# Editing an antibody against a Bacteroidota glyoxalase-family protein

The starting design is an antibody Fv that sits against strands and loops of its target, a glyoxalase/fosfomycin resistance/dioxygenase domain-containing protein from Bacteroidota. All structures and binding effects here are computed, not measured.

Target sequence: MTNDKLNIGPVSLKPFVPALDFELSKKFYQDIGFQLEWSDGNLAHLQTGTCGFLLQNYFVEDFANNMVLHLTVNRCEDLYKILKATISKYSFPVYLEEITMKEWGVRDFVFKDPSGVMWRVAEIKKENTI

Starting design: VH: QVQLVQSGAEVKKPGSSVKVSCKASGDSISKLRISWVRQAPGQGLEWMGGIVHPLDMINYAPKFQDTVTITADKSTNTVYMEMRSLRSEDTAVYYCASLSSQSSSGNGLDPWGQGTLVTVSS VL: QSALTQPASVSGSPGQSITISCTGTSSDVGGLRHVSWYQQHPGKAPKLMIFDVSKRPSGVSNRFSGSKSGNTASLTISGLQVEDEADYYCSSNSPNPLGYVFGGGTKLTVL

Computed backbone of the complex, before any changes:
Amino acid sequence: MTNDKLNIGPVSLKPFVPALDFELSKKFYQDIGFQLEWSDGNLAHLQTGTCGFLLQNYFVEDFANNMVLHLTVNRCEDLYKILKATISKYSFPVYLEEITMKEWGVRDFVFKDPSGVMWRVAEIKKENTI
Amino acid sequence: QVQLVQSGAEVKKPGSSVKVSCKASGDSISKLRISWVRQAPGQGLEWMGGIVHPLDMINYAPKFQDTVTITADKSTNTVYMEMRSLRSEDTAVYYCASLSSQSSSGNGLDPWGQGTLVTVSS
Amino acid sequence: QSALTQPASVSGSPGQSITISCTGTSSDVGGLRHVSWYQQHPGKAPKLMIFDVSKRPSGVSNRFSGSKSGNTASLTISGLQVEDEADYYCSSNSPNPLGYVFGGGTKLTVL
Repeated sequence: MTNDKLNIGPVSLKPFVPALDFELSKKFYQDIGFQLEWSDGNLAHLQTGTCGFLLQNYFVEDFANNMVLHLTVNRCEDLYKILKATISKYSFPVYLEEITMKEWGVRDFVFKDPSGVMWRVAEIKKENTI
Repeated sequence: QVQLVQSGAEVKKPGSSVKVSCKASGDSISKLRISWVRQAPGQGLEWMGGIVHPLDMINYAPKFQDTVTITADKSTNTVYMEMRSLRSEDTAVYYCASLSSQSSSGNGLDPWGQGTLVTVSS
Repeated sequence: QSALTQPASVSGSPGQSITISCTGTSSDVGGLRHVSWYQQHPGKAPKLMIFDVSKRPSGVSNRFSGSKSGNTASLTISGLQVEDEADYYCSSNSPNPLGYVFGGGTKLTVL
């Protein structure tokens, strides 16, 4: 028996994500490729692949403006193009940065959801020589 | 449409426990949030706790955390609230209520059960 | 938990408008918290009248309206009718998004 046998048995991890306009945020995330697994008037379970979160009908500006979610994807262009197309459907100014290569060797970009929650979308490194 | 039907009135002695049922129809409790709210005679509404069954999440108001247990039975589509160590001041009508999943009602509780009177007396 | 503060009673005559206030803190009413209002007739379960501050469920008369300013939410009933005589409760989320806080209730008497 060693310390590497300490296993808390994780199954999933889902952050609570605030929403200023709950129905708008539910629509936004579905438009960009999340599946709505379940919702009531206060919570929504949004999932894409193995990644999910709980959207809540609850908003505190400081919480939303300081929350950052990091999403690793296979290709930045897939989500980026969806976001570009989705932005034209909304009357609010959607924050979306261009894809750039960062000094630490990863292509990424940033967007904010309708409530100001920041997502940093990073491409998985594909050139592994190890 | 979702409907909530509660168990009948109960009379209990101090120090005993009570278990109130809330049976849902029109939808599965696996898709619902159920809250428990009590109302003492001539008094206001007091939230006790609730279950978000799709997420297996149960929360209690701090006042009730040590004396109340909320459980659910998916096979009977029923949520239960058990209160232990009953006191005379626990005499109240106990309601279950849900959030609507079919129309946007925000945080609004709709529908409500009919209520269950629990009387605690010596 | 802290209760939201409502007046104990209000009264009005048929045809008048009345307003019931619900005052809390920035963490339970202020900011962008979602406030709901319930009507309760004697011996009956509460009925949702207003949600998300100002929205009406289907089947609720447009005589009922809600608003919020600062840390105070308001329910306004216009064209008051005898059947509006009831107890009225506001509610808000607690800072915990899974909980509720109710006001103490207001008895509306229609004279």

Numbering runs sequentially along each chain, following no antibody scheme. Heavy-chain Val52, Pro54 and Leu55 gather around target Trp38, and heavy-chain Arg33 pairs with target Asp40. Light-chain His34 and the backbone of light-chain Pro97 hydrogen-bond to target Asn57 and Asn42, respectively. Each round edits the parent sequence, the best design so far.

## Round 1: aspartate in place of heavy-chain Asn107, phenylalanine and glycine in place of light-chain Asn93 and Pro95

Asn107 rests against target Asn42, Asn93 grazes target Asn42 and Asn57, and Pro95 grazes target Tyr58. Would these edits hurt the binder's grip?

Yes, they are predicted to weaken it. The variant finds no reliable placement, so contacts cannot show which edit is responsible.

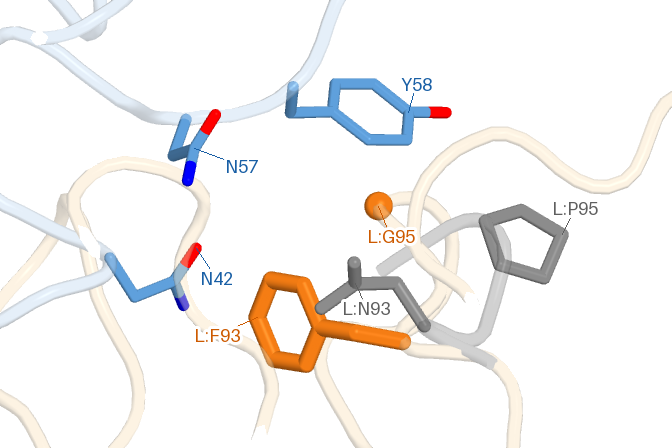
Light-chain Phe93 and Gly95 are overlaid on the parent pose near target Asn42, Asn57 and Tyr58, with old side chains gray, new ones orange and target residues blue. The close-ups each come from a single predicted structure, whose polar contacts are dashed; some don't hold up in repeat predictions, and the text doesn't count them.

## Round 2: isoleucine and serine in place of heavy-chain Arg33 and Asn107, leucine in place of light-chain Pro95

Arg33 forms a salt bridge with target Asp40 and, like Asn107, leans on target Asn42. Pro95 skims target Tyr58. Would this combination strengthen the grip?

No, the predicted grip weakens. No dependable complex emerges. Isoleucine offers Asp40 no polar partner, which may matter, but that edit is not tested alone.

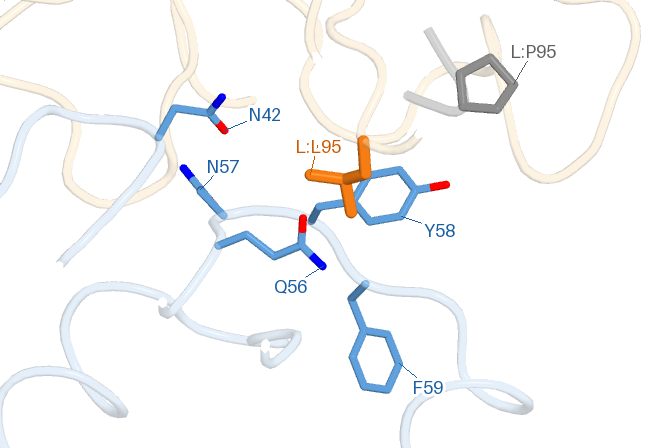
Light-chain Leu95 is overlaid on the parent pose near target Gln56, Asn57 and Tyr58.

## Round 3: tryptophan in place of light-chain Asn93

Asn93 only brushes target Asn42 and Asn57. Does binding get worse or better with tryptophan?

Worse, by the prediction. The antibody's placement becomes uncertain, perhaps because the surrounding loops, as they stand, cannot accommodate the large ring.

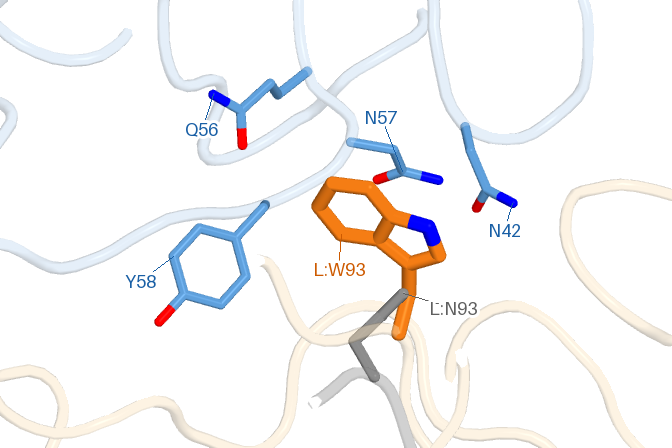
Light-chain Trp93 appears with target Asn42, Gln56, Asn57 and Tyr58.

## Round 4: proline in place of light-chain Asn93

How does affinity change when proline takes this spot at the edge of target Asn42 and Asn57?

Predicted affinity is about the same, so the parent sequence stays. Pro93 just reaches target Tyr58. Heavy-chain Arg33 and Asn107 gain hydrogen bonds to target Asn42, and Asn107 also bonds to the target's Asn57 backbone, while light-chain Pro97 loses its bond. Gains and costs may cancel.

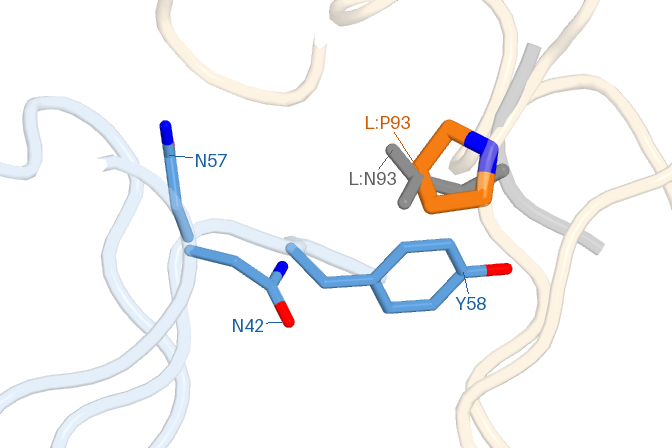
Light-chain Pro93 appears with target Asn42, Asn57 and Tyr58.

## Round 5: isoleucine, alanine and aspartate in place of heavy-chain Lys31, Leu55 and Asn107

The Lys31 backbone hydrogen-bonds to target Trp38, Leu55 lies against target Trp38 and Leu54, and Asn107 meets target Asn42. Would these edits hurt binding?

Yes, weaker binding is expected, and they are dropped. No trustworthy pose results. Alanine may leave the hydrophobic patch poorly covered, though either other edit could contribute.

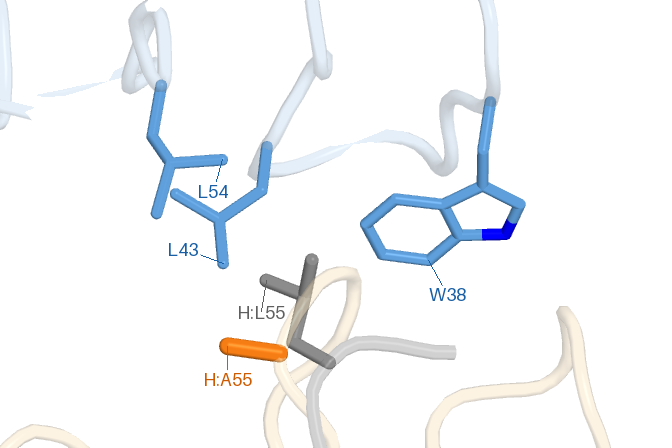
Heavy-chain Ala55 is overlaid on the parent pose near target Trp38, Leu43 and Leu54.

## Round 6: serine in place of heavy-chain Asn107, asparagine in place of light-chain His34

Asn107 presses on target Asn42, while His34 both touches and hydrogen-bonds to target Asn57. Would smaller polar residues strengthen the grip?

Yes, predicted binding strengthens, and both edits enter the parent sequence. Asn34 still bonds to Asn57, and Ser107 lightly touches target Gly41, Asn42 and Asn57.

Target Asn42 trades its bond with light-chain Pro97 for one with light-chain Tyr100 and gains contact with heavy-chain Leu99. The light-chain Ser27 backbone bonds to target Tyr58. Together, the smaller residues may let neighboring loops settle closer.

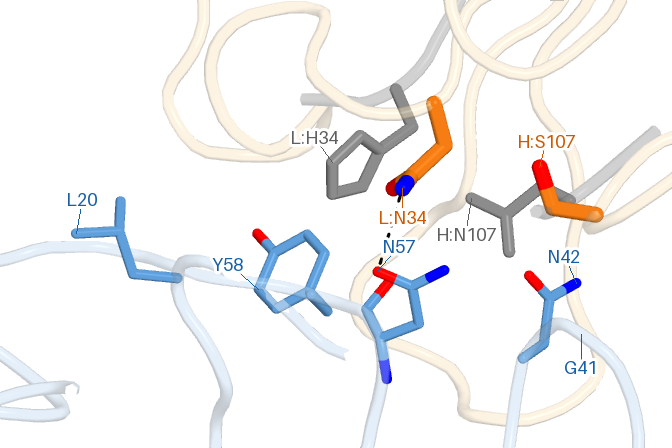
Light-chain Asn34 and heavy-chain Ser107 appear with target Gly41, Asn42 and Asn57.

## Round 7: tryptophan in place of light-chain Asn93

In the new parent sequence, Asn93 hydrogen-bonds to target Asn42 and the target's Asn57 backbone. Is binding worse or better with tryptophan now?

Far worse, as computed, with no credible placement. The likely cost is giving up those bonds while adding bulk that does not fit these surroundings.

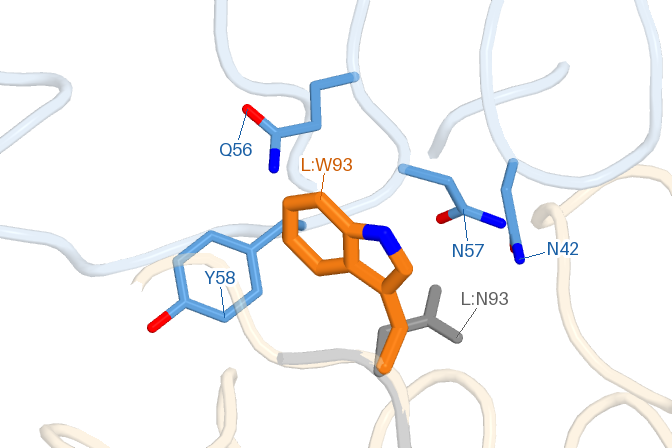
Light-chain Trp93 is overlaid on the parent pose near target Asn42, Gln56, Asn57 and Tyr58.

## Round 8: glutamine and glycine in place of heavy-chain Pro54 and Ser100, tryptophan in place of light-chain Asn93

Pro54 rests on target Trp38, Ser100 grazes target Asp40, and Asn93 bonds to target Asn42 and Asn57. How does this combination change affinity?

It raises predicted affinity, and all three edits are carried forward. Trp93 nestles against target Asn42, Leu43, Gln56, Asn57 and Tyr58, while Gln54 and Gly100 keep their predecessors' contacts. Heavy-chain Ser107 gains hydrogen bonds to target Asn42 and Asn57, and the light-chain Asp28 backbone bonds to target Tyr58. Light-chain Asn34 loses its bond to Asn57, and heavy-chain Val52 and light-chain Pro97 ease off target Trp38 and Phe16, respectively.

Only the heavy-chain edits separate this variant from round 7, so one or both apparently let tryptophan fit, perhaps by loosening a loop.

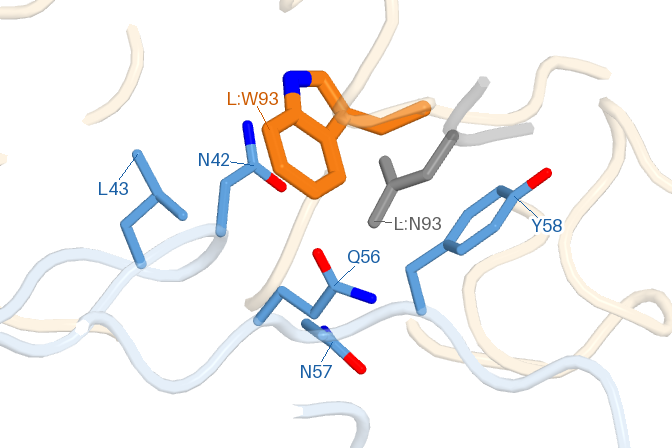
Light-chain Trp93 appears with target Asn42, Leu43, Gln56, Asn57 and Tyr58.

## Round 9: valines in place of heavy-chain Ser103 and Ser107, lysine in place of light-chain Tyr100

Each old residue hydrogen-bonds to the target: Ser103 to Glu23, Ser107 to Asn42 and Asn57, and Tyr100 to Asn42. Would these edits hurt the grip?

Yes, predicted binding weakens greatly, and the pose is unresolved. Valine's side chain cannot hydrogen-bond and lysine adds a charge, so disrupted polar contacts are a plausible shared cause.

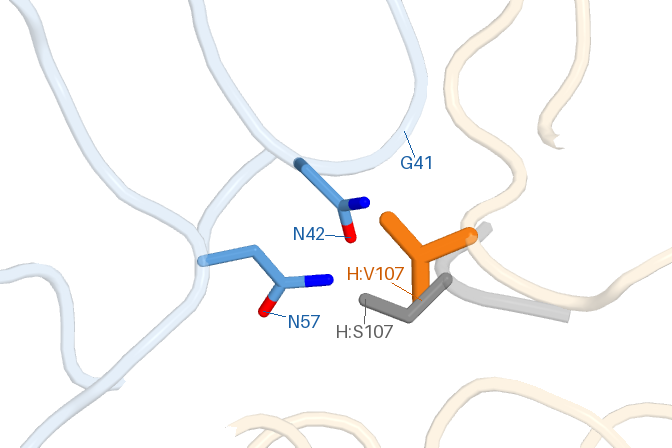
Heavy-chain Val107 is overlaid on the parent pose near target Gly41, Asn42 and Asn57.

## Round 10: isoleucine, tryptophan and histidine in place of light-chain Val29, Gly30 and Asp52

Val29 skims target Tyr58, Gly30 skims target Tyr58, Phe59 and Val60, and Asp52 hydrogen-bonds to target Asn57. Would these larger residues strengthen binding?

No, the expected grip is much weaker. With no reliable structure, crowding at position 30 and loss of the aspartate's bond remain only possibilities.

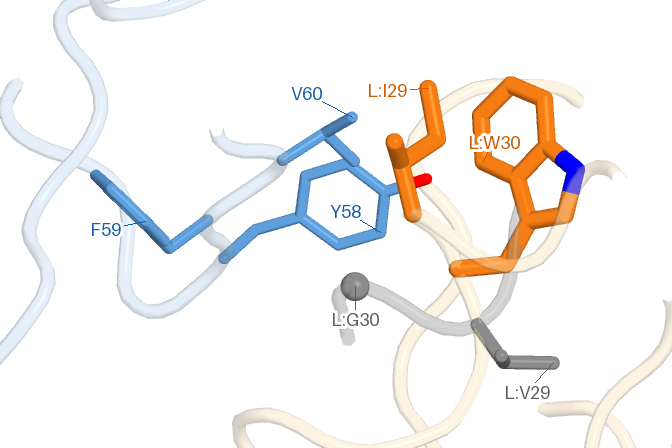
Light-chain Ile29 and Trp30 are overlaid on the parent pose near target Tyr58, Phe59 and Val60.

## Round 11: threonine in place of heavy-chain Arg33

Arg33 lies against target Asp40 and forms a salt bridge with it. Does binding get worse or better with threonine?

Far better, by the prediction, and the edit joins the parent sequence. Thr33 hydrogen-bonds to Asp40. The gain comes although light-chain Ser27 and Asp28 lose their backbone bonds to target Tyr58 and light-chain Leu98 leaves target Phe16. A short hydroxyl-bearing residue may satisfy the aspartate without the cost of confining a long, flexible arginine.

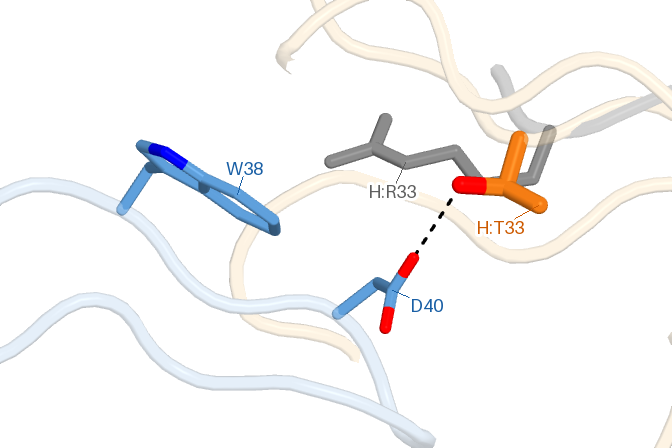
Heavy-chain Thr33 appears with target Trp38 and Asp40.

## Round 12: asparagine and aspartate in place of light-chain Gly30 and Pro95

Gly30 brushes target Tyr58, Phe59 and Val60, while Pro95 now sits against target Phe16, Gln56 and Tyr58. How do these polar residues change affinity?

They lower predicted affinity sharply. Asn30 hydrogen-bonds to the target backbone at Asn57 and Phe59, Asp95 bonds to Gln56, and both touch Tyr58. But the pose shifts: heavy-chain Val52 meets target Trp38 and heavy-chain Gln102 reaches target Phe22 and Glu23, while heavy-chain Leu99 leaves target Asn42 and heavy-chain Ser107 loses its bonds. Those central contacts seem worth more than the new ones.

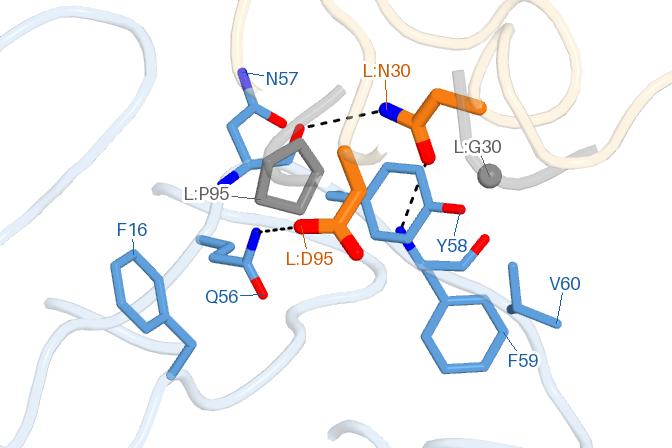
Light-chain Asn30 and Asp95 appear with target Phe16, Gln56, Asn57, Tyr58 and Phe59.

## Round 13: methionine in place of light-chain Ser94

Ser94 leans on target Tyr58. Would methionine hurt the grip?

No, binding is expected to hold steady, and the parent sequence stays. Met94 also leans on Tyr58, and light-chain Asp28 regains its backbone bond there. The extra hydrophobic length apparently adds little.

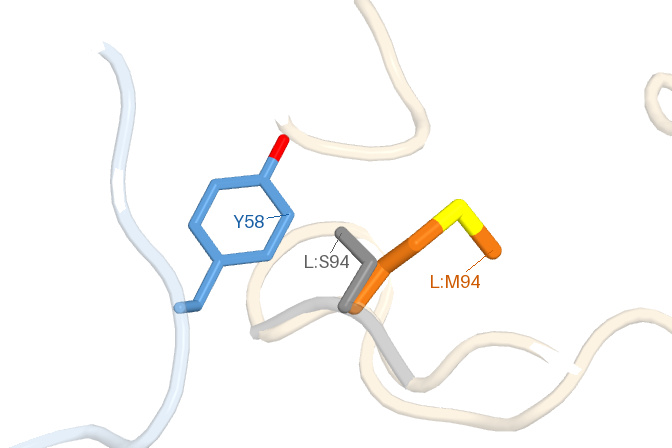
Light-chain Met94 appears with target Tyr58.

## Round 14: asparagine in place of light-chain Gly31

Gly31 hardly reaches target Tyr58. Would asparagine strengthen the grip?

No, predicted binding stays roughly where it was, and the edit is not kept. Asn31 grazes target Phe59, Val60 and Glu61, and heavy-chain Ser103 gains a hydrogen bond to target Lys26. These contacts are probably too peripheral to matter much.

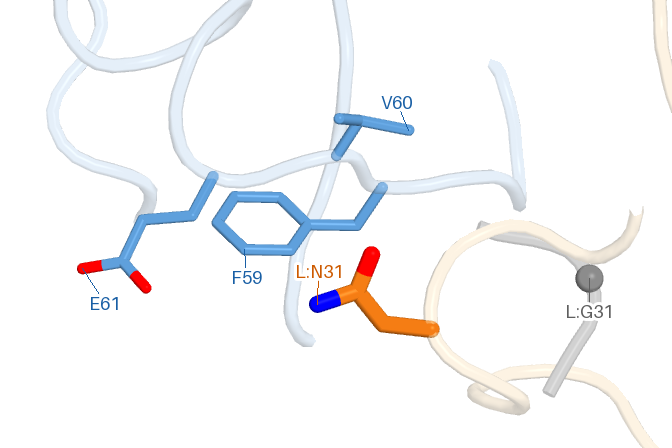
Light-chain Asn31 appears with target Phe59, Val60 and Glu61, with the old binder overlaid on the new pose.

## Round 15: tyrosine in place of heavy-chain Leu99

Leu99 fits against target Asp40 and Asn42. Is binding worse or better with tyrosine?

Far worse, as modelled. Tyr99 keeps that packing and adds a hydrogen bond to Asn42, but heavy-chain Ser107 loses its bonds to target Asn42 and Asn57. As in round 12, a new bond seems to come at the expense of a more valuable network.

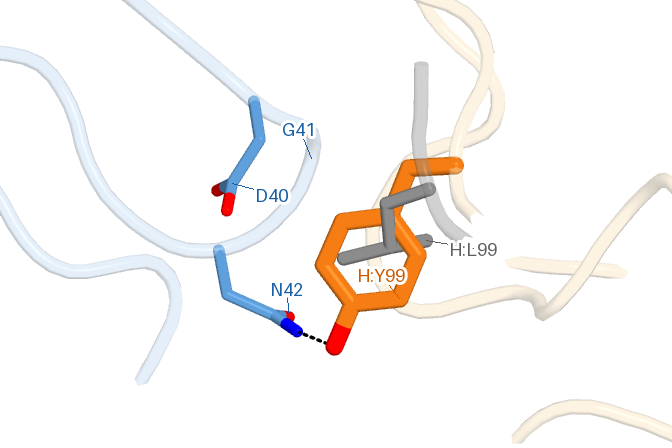
Heavy-chain Tyr99 appears with target Asp40, Gly41 and Asn42.

## Round 16: methionine in place of light-chain Pro95

Pro95 rests against target Phe16, Gln56 and Tyr58. How does methionine change affinity?

It lowers predicted affinity. Met95 retains Phe16 and Gln56 but loses Tyr58. Proline's compact ring may both suit this aromatic surface and steady its own loop.

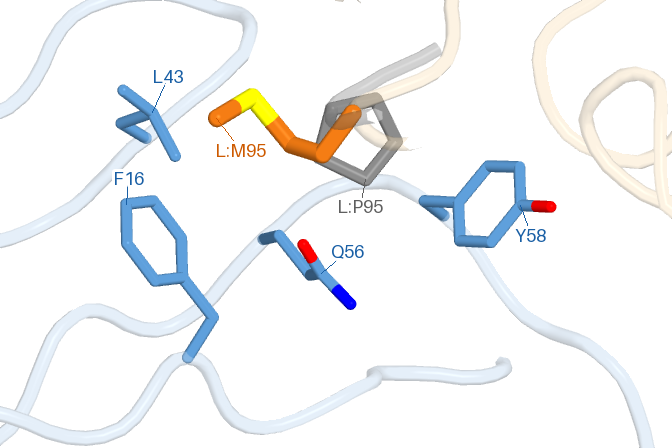
Light-chain Met95 appears with target Phe16, Leu43, Gln56 and Tyr58.

## The resulting design

The best design combines the edits of rounds 6, 8 and 11. It is predicted to bind far better than the start, with a confidently modelled interface.

Final design: VH: QVQLVQSGAEVKKPGSSVKVSCKASGDSISKLTISWVRQAPGQGLEWMGGIVHQLDMINYAPKFQDTVTITADKSTNTVYMEMRSLRSEDTAVYYCASLGSQSSSGSGLDPWGQGTLVTVSS VL: QSALTQPASVSGSPGQSITISCTGTSSDVGGLRNVSWYQQHPGKAPKLMIFDVSKRPSGVSNRFSGSKSGNTASLTISGLQVEDEADYYCSSWSPNPLGYVFGGGTKLTVL

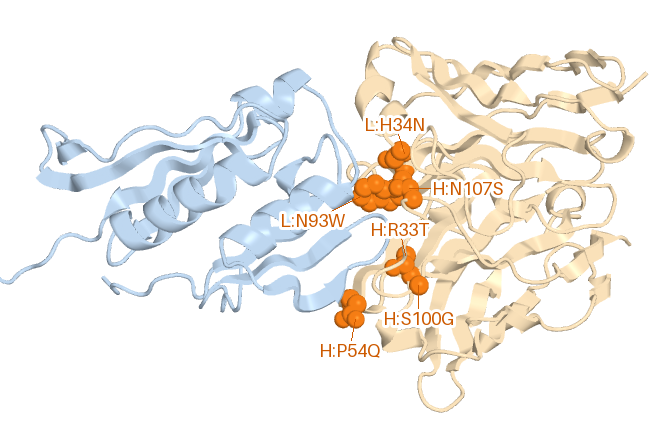
The whole final complex shows the target in pale blue, the binder in pale orange and side chains that differ from the start as orange spheres.

## What this target wants from a binder

The predictions favor polar partners around target Asn42 and Asn57. Heavy-chain Ser107 bonds to both, light-chain Tyr100 to Asn42, light-chain Asp52 to Asn57, and light-chain Asn34 to the Asn57 backbone. Beside target Asp40, they favor short, hydrogen-bonding threonine over arginine at heavy-chain 33, and leucine over bulkier tyrosine at heavy-chain 99.

Packing surrounds this polar center. Heavy-chain Gln54 and Leu55 cover target Trp38, light-chain Arg33 lies on target Leu20 and Phe59, and rigid light-chain Pro95 meets target Phe16, Gln56 and Tyr58. Tryptophan at light-chain 93 spans the target's Asn42 and Asn57 loops, but is favored only alongside the edits at heavy-chain 54 and 100. Light-chain 31 and 94 tolerate the replacements tried.

The predictions argue against replacing light-chain Pro95 or adding contacts at the expense of heavy-chain Ser107's bonds. Enlarging light-chain Gly30 also looks risky, although it is tested only together with other edits.